# Interface substitutions in a minibinder against molybdenum cofactor biosynthesis protein B

The target was molybdenum cofactor biosynthesis protein B.

Target sequence: MTQHFPSSTTESPSEQHREESPDSVPVAVLTLSDTRGPDDDRSGAMIREFLTWRGHSVVAYEILPDDPDTMRDLLTRWIANPAISAIITNGGTGISSRDSTHDVVAGLLDKTLDGFGELFRMISWQEIGAAAMLSRAIAGSVGATAIFALPGSSNAVRLAMEKLIGPELSHVVYELKKHRSYTHTD

Starting binder sequence: GLSQDEFERELVRLFYKYLNFPDALDDEGKRNHAEMAALMREAANNPTPESLQAFRDFVERRSQ

Predicted complex (target, then binder):
Amino acid sequence: MTQHFPSSTTESPSEQHREESPDSVPVAVLTLSDTRGPDDDRSGAMIREFLTWRGHSVVAYEILPDDPDTMRDLLTRWIANPAISAIITNGGTGISSRDSTHDVVAGLLDKTLDGFGELFRMISWQEIGAAAMLSRAIAGSVGATAIFALPGSSNAVRLAMEKLIGPELSHVVYELKKHRSYTHTD
Amino acid sequence: GLSQDEFERELVRLFYKYLNFPDALDDEGKRNHAEMAALMREAANNPTPESLQAFRDFVERRSQ
Repeated sequence: MTQHFPSSTTESPSEQHREESPDSVPVAVLTLSDTRGPDDDRSGAMIREFLTWRGHSVVAYEILPDDPDTMRDLLTRWIANPAISAIITNGGTGISSRDSTHDVVAGLLDKTLDGFGELFRMISWQEIGAAAMLSRAIAGSVGATAIFALPGSSNAVRLAMEKLIGPELSHVVYELKKHRSYTHTD
Repeated sequence: GLSQDEFERELVRLFYKYLNFPDALDDEGKRNHAEMAALMREAANNPTPESLQAFRDFVERRSQ
């Protein structure tokens, strides 16, 4: 059996992360709700706290009503903003709109991460059951910007952040920037 | 077989490993995306060691 040992002693705590630091991703967070404000947006707070805990930065945070045109306008501005590398939305599954967030986001994406919705449903089924099947998570990209659209429940958001988005966010953003074609200077 | 948590972690890992493949949308690329989606869906809807292994085999055959 090959033994897995650290090859050297623990480094000094005088410097936090100098070579193993995870990339900090600048993220914009959008909550879609007709009723919540900043003081009671539990799901949006959970996303922002998780991102900060992982070393990412929340560079924009907005709460919008569940309205497709307003949502599309904001997302389009954020996608065009080079200071934002990832967008995470939650909510927007009102009965009258039949998952309007999913439809708006799907219309904006250049590339869809096919299977993300199925993966989200599988991961969340044990805790939220049929609600996971009624709400469709979607993810993908526009240019070098990653977009993740989640249902609004705090349990669904927690699971997605813990199991899908948090662990892989830096890698996804890195791949999008690499795939977007290298700079002309190589 | 696998515990639920182990199954989920492995499926997530395989999904993101596939993300790293070149994103060719010619006929071969379209077939690969369709096969990936079908295998992912099968593993999600019928979570067994066999369905996970089928997806793992697909991803590993596609690894460069």

Every structure and binding outcome described here was computed, and none was measured experimentally.

## Helix 1 and the target surface around Leu164

With phenylalanine in place of the binder's Val12, predicted binding was impaired relative to the starting design, which remained the template (the best design so far, on which each variant was built). Val12, in helix 1, had rested against target Leu119 and Leu164. The variant could not be placed reliably on the target, so a lack of room for the larger ring is only an inference.

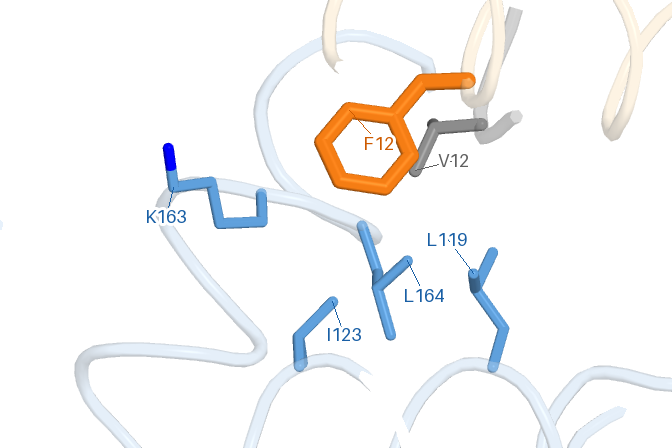
Phenylalanine (orange) in place of binder Val12 (gray), with target Leu119, Ile123, Lys163 and Leu164 in blue. These views use one predicted model apiece and draw its polar contacts as dashes; the discussion ignores those that don't recur across predictions.

Proline in place of Tyr16 was read as a probable loss in predicted affinity and was set aside. Tyr16 had hydrogen-bonded to the backbone of target Leu164 and lain against target Glu168 and Val172. No dependable model of the new complex emerged, but proline cannot donate that hydrogen bond and may also have distorted helix 1.

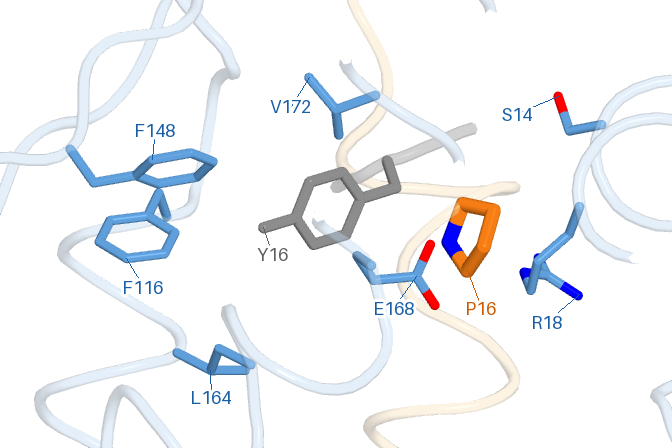
Proline in place of Tyr16, with target residues including Leu164, Glu168 and Val172.

## Both contact helices and the target loop around Asp114

When leucine in place of Ala37 was set against the template, its computed binding was superior, and this variant became the template. Ala37, in helix 2, had made no consistent contact, whereas leucine reached target Asp114. Binder Phe21 also gained contacts with target Ser141 and Val172. The longer nonpolar side chain plausibly filled a space beside the loop.

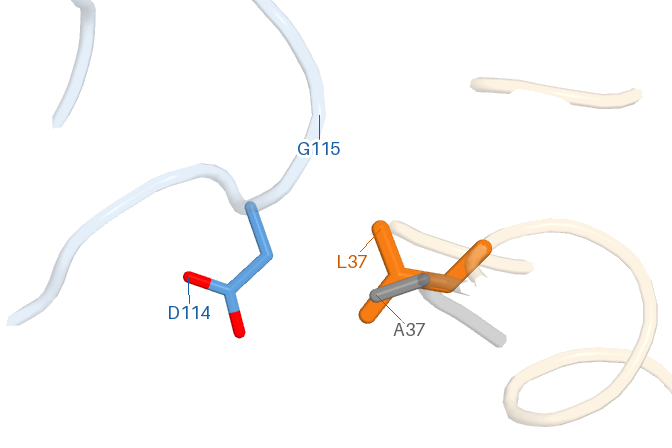
Leucine in place of Ala37, with target Asp114 and Gly115.

Serine in place of Phe15 was predicted to reduce affinity sharply and was not kept. From helix 1, the phenyl ring had covered target Leu113, Gly115, Phe116 and Leu119. The variant's bound position was uncertain, but a small polar side chain would presumably leave this largely hydrophobic patch uncovered.

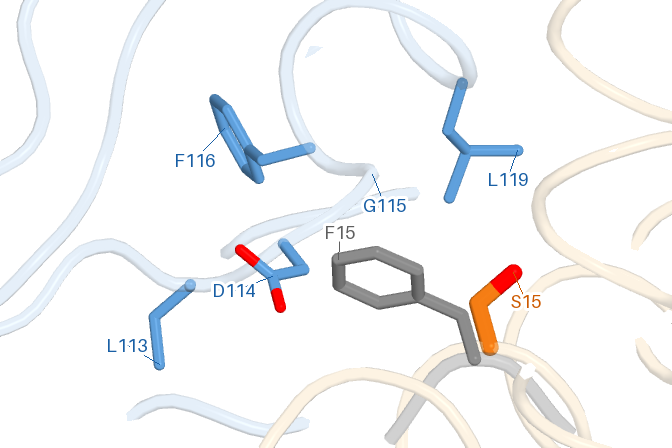
Serine in place of Phe15, with target Leu113 to Phe116 and Leu119.

The variant with leucine in place of Asn20 was modelled as a stronger binder than the template and replaced it. Asn20, at the end of helix 1, had only grazed target Leu113, His171 and Glu175. Leucine settled against target Leu113, Val172 and Glu175, suggesting that a nonpolar side chain better matched the aliphatic surface there. Binder Glu8 and Tyr16 gained packing with target Lys163 and Leu113, respectively, while binder Phe21 exchanged target Ser141 and Val172 for His179.

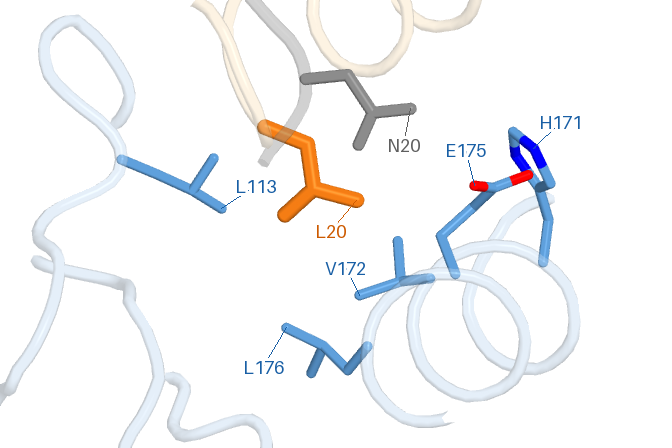
Leucine in place of Asn20, with target Leu113, His171, Val172, Glu175 and Leu176.

Predicted binding was impaired with lysine in place of Leu37, so leucine stayed. Lysine turned the packing contact with target Asp114 into a salt bridge. The charge pair may not have repaid the cost of drawing charged groups out of water and giving up leucine's nonpolar contact.

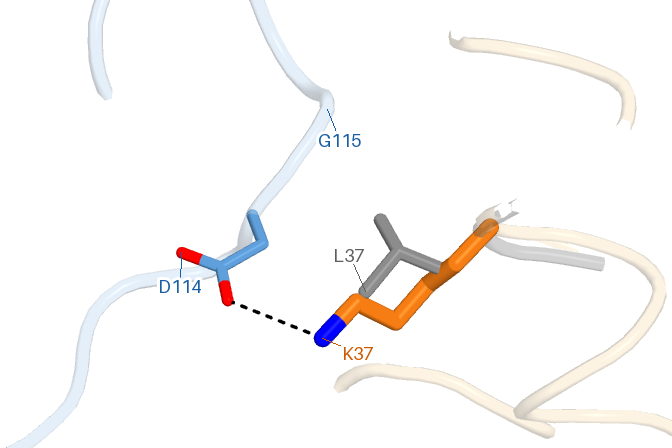
Lysine in place of Leu37, with target Asp114 and Gly115.

Serine in place of Leu19 was read as a probable gain in predicted affinity and was carried forward. Both side chains, near the end of helix 1, merely brushed target Leu113 and Asp114, so the local contacts did not explain the result. The effect may have been indirect, since target Asp114 gained a contact with binder Phe15 and a salt bridge with binder Arg41. Binder Glu8 and Ala44 lost their packing with target Lys163 and Glu118, respectively.

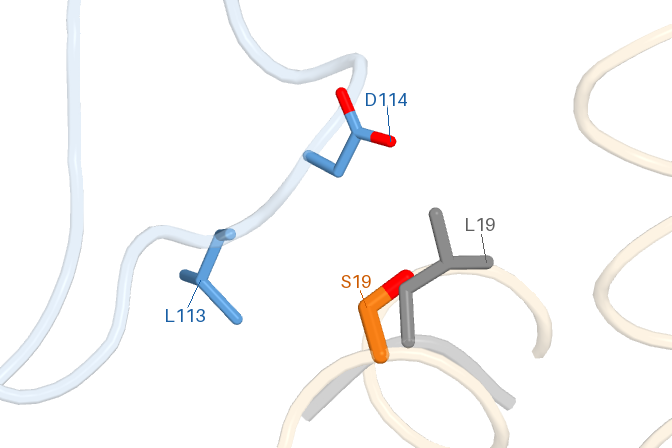
Serine in place of Leu19, with target Leu113 and Asp114.

## The binder loop and its flanking helices

Set against the template, the variant with histidine in place of Phe21 was indistinguishable in computed binding and was not adopted. At this loop position, histidine kept phenylalanine's contacts with target Glu175, Leu176 and His179. It added a hydrogen bond to the backbone of target Glu175, without evident benefit.

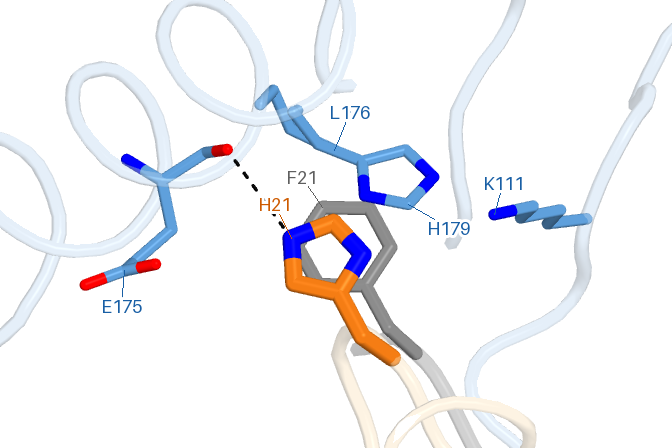
Histidine in place of Phe21, with target Lys111, Glu175, Leu176 and His179.

Methionine in place of Leu37 was predicted to preserve affinity, and the template kept leucine. Both lay against target Asp114, consistent with a preference for a sizeable uncharged side chain over alanine or lysine. Binder Glu8 and Ala44 regained their packing with target Lys163 and Glu118, while binder Met40 lost touch with target Met122.

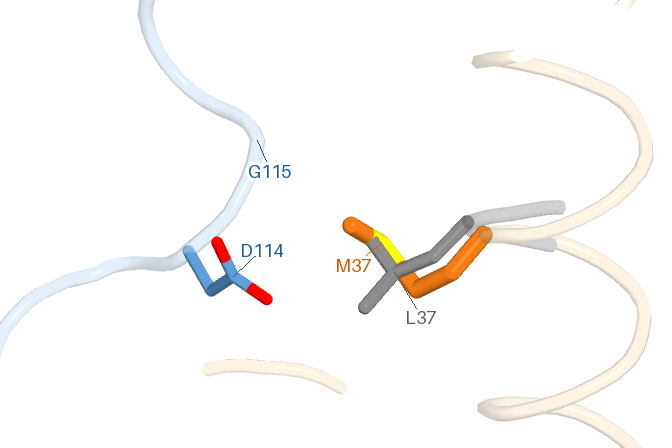
Methionine in place of Leu37, with target Asp114 and Gly115.

The variant with leucine in place of Phe21 was essentially no different in modelled binding, and the template stood. Leucine retained target Glu175 and His179 but met Lys111 instead of Leu176. Binder Leu20 took up the contact with target Leu176, and binder Tyr16 gained packing against target Leu164.

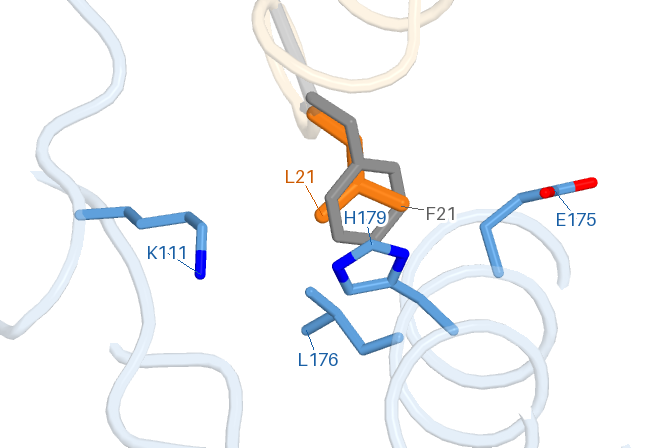
Leucine in place of Phe21, with target Lys111, Glu175, Leu176 and His179.

With tyrosine in place of Phe15, predicted binding was about unchanged, and phenylalanine was retained. Tyrosine covered the same target patch, Leu113 to Phe116 plus Leu119, and added hydrogen bonds to the backbones of Leu113, Asp114 and Phe116. Elsewhere, binder Glu8 and Ala44 gained packing, and binder Ala43 replaced Met40 against target Met122. The shared ring appeared to matter most, perhaps because the new hydrogen bonds only replaced bonds to water.

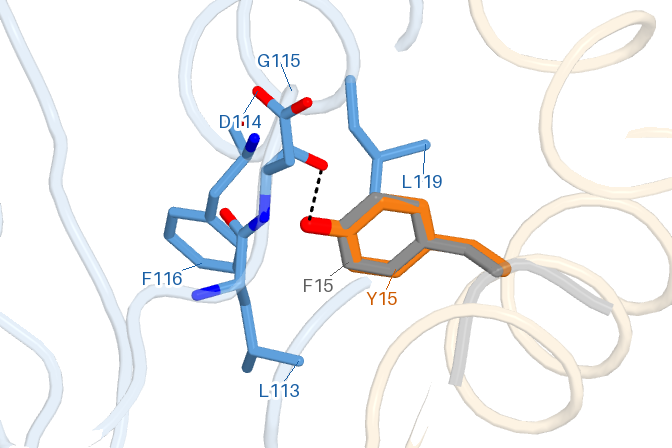
Tyrosine in place of Phe15, with target Leu113 to Phe116 and Leu119.

Asparagine in place of Phe21 probably made no real difference to predicted affinity and was not taken forward. The ring's contacts with target Glu175, Leu176 and His179 dwindled to a faint touch on His179, and binder Leu20 lost contact with target Leu113. Together with the histidine and leucine variants, this implied that packing at position 21 contributed little.

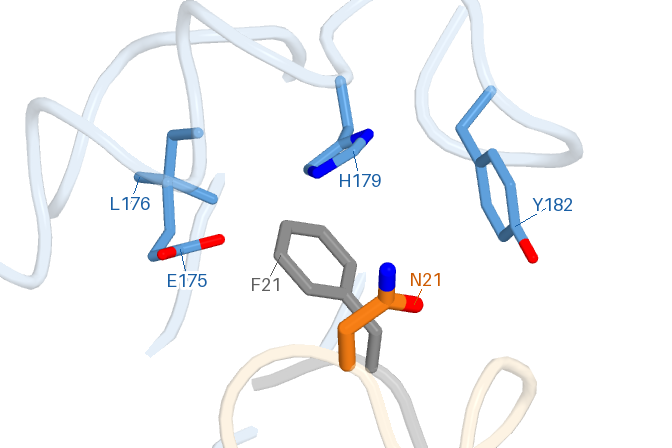
Asparagine in place of Phe21, with target Glu175, Leu176, His179 and Tyr182.

## Helix 3 and the target helix around Leu119 and Met122

When glutamate in place of Pro49 was compared with the template, computed binding was indistinguishable, and proline stayed. Neither residue made a lasting contact with the target from this position in helix 3.

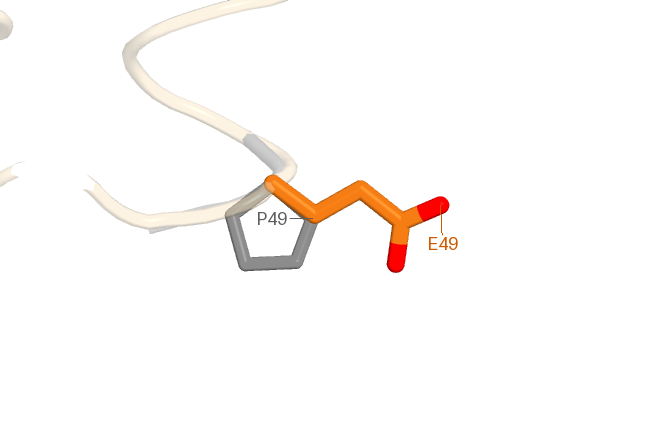
Glutamate in place of Pro49, with the old binder laid onto the new pose and no target residue close enough to be drawn.

Isoleucine in place of Phe55 was predicted to enhance affinity and entered the template. Both residues reached target Met122 from helix 3, so that contact alone did not account for the gain. Binder Leu11 and Ala43 gained contacts with the same methionine, while binder Ala44 shifted from it to target Glu118. The smaller, branched side chain may have let the helices fit more closely around target Met122.

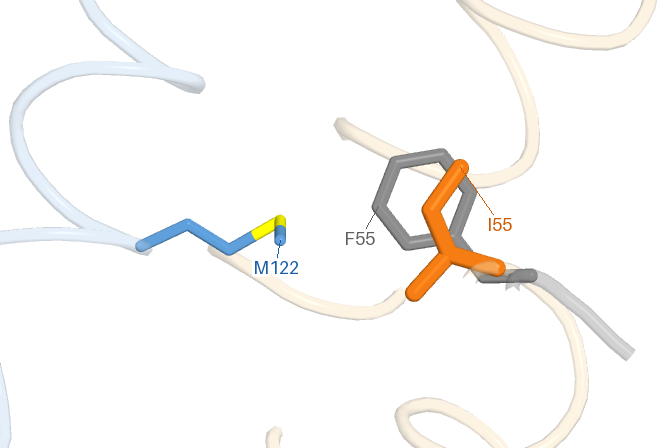
Isoleucine in place of Phe55, with target Met122.

The variant with glutamate in place of Asn45 was modelled as binding about as well as the template, which was retained. Asn45, in helix 2, had hydrogen-bonded to target Arg121. Glutamate formed no persistent contact despite its complementary charge, suggesting that the hydrogen bond was dispensable.

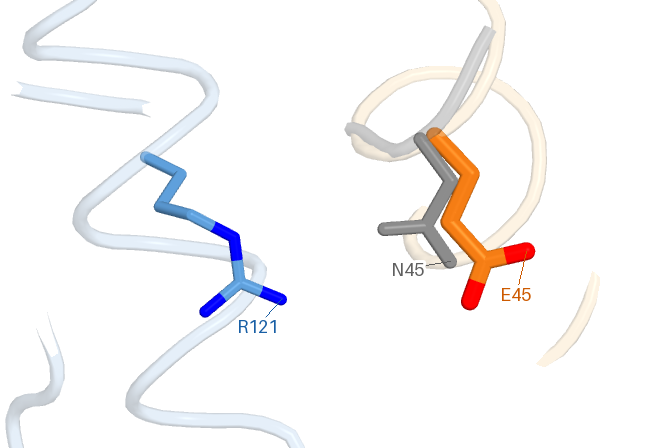
Glutamate in place of Asn45, with target Arg121.

Predicted binding was severely impaired with lysine in place of Phe15, and the substitution was dropped. Lysine hydrogen-bonded to the backbone of target Asp114 and still touched Gly115 and Leu119, but lost the ring's packing against Leu113, Asp114 and Phe116. Among other shifts, binder Arg41 lost its salt bridge with target Asp114, and binder Met40 moved from target Gly115 to Glu118. As with serine, the likely cause was the loss of a broad aromatic face, here compounded by a charge on a nonpolar patch.

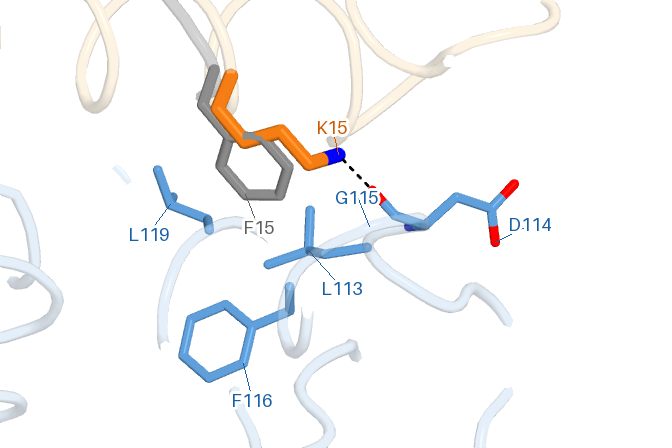
Lysine in place of Phe15, with target Leu113 to Phe116 and Leu119.

## The interface as a whole

The best design in the series carried serine in place of Leu19, leucine in place of both Asn20 and Ala37, and isoleucine in place of Phe55. Its predicted binding was far better than that of the starting design, and its interface was modelled with confidence.

Final binder sequence: GLSQDEFERELVRLFYKYSLFPDALDDEGKRNHAEMLALMREAANNPTPESLQAIRDFVERRSQ

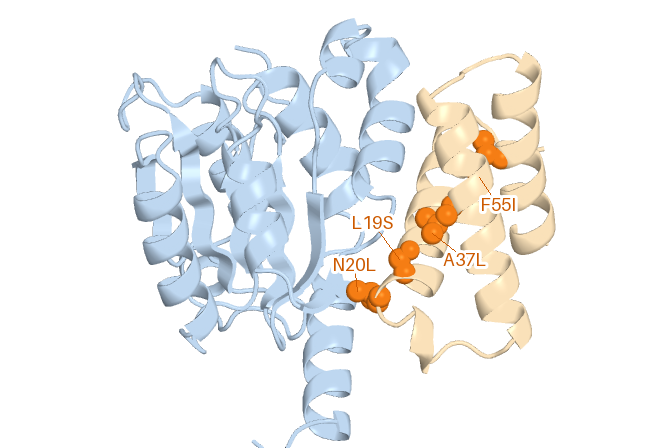
The final complex, with the target in pale blue, the binder in pale orange and the side chains that differ from the start as orange spheres.

The predictions favored a largely nonpolar interface anchored by binder helix 1. Position 15 needed an aromatic ring, either phenylalanine or tyrosine, over target Leu113 to Phe116 and Leu119. Beside it, the preferred residues were a compact valine at 12, tyrosine at 16 reaching the backbone of target Leu164, and leucine at 20 against target Leu113 and Val172. Serine was preferred to leucine at the marginal position 19. On the other helices, the predictions favored leucine or methionine at 37 against target Asp114, and isoleucine over phenylalanine at 55 against target Met122. Binder Glu8 and Arg41 supplied salt bridges but were never varied, while positions 21, 45 and 49 tolerated the substitutions tried.

The predictions weighed most heavily against a small polar or charged residue at binder position 15, and also against a bulky ring at 12, proline at 16 and lysine at 37. A new hydrogen bond or salt bridge from a substituted side chain was never enough to improve predicted binding, so the favored course was to preserve well-fitted nonpolar packing first.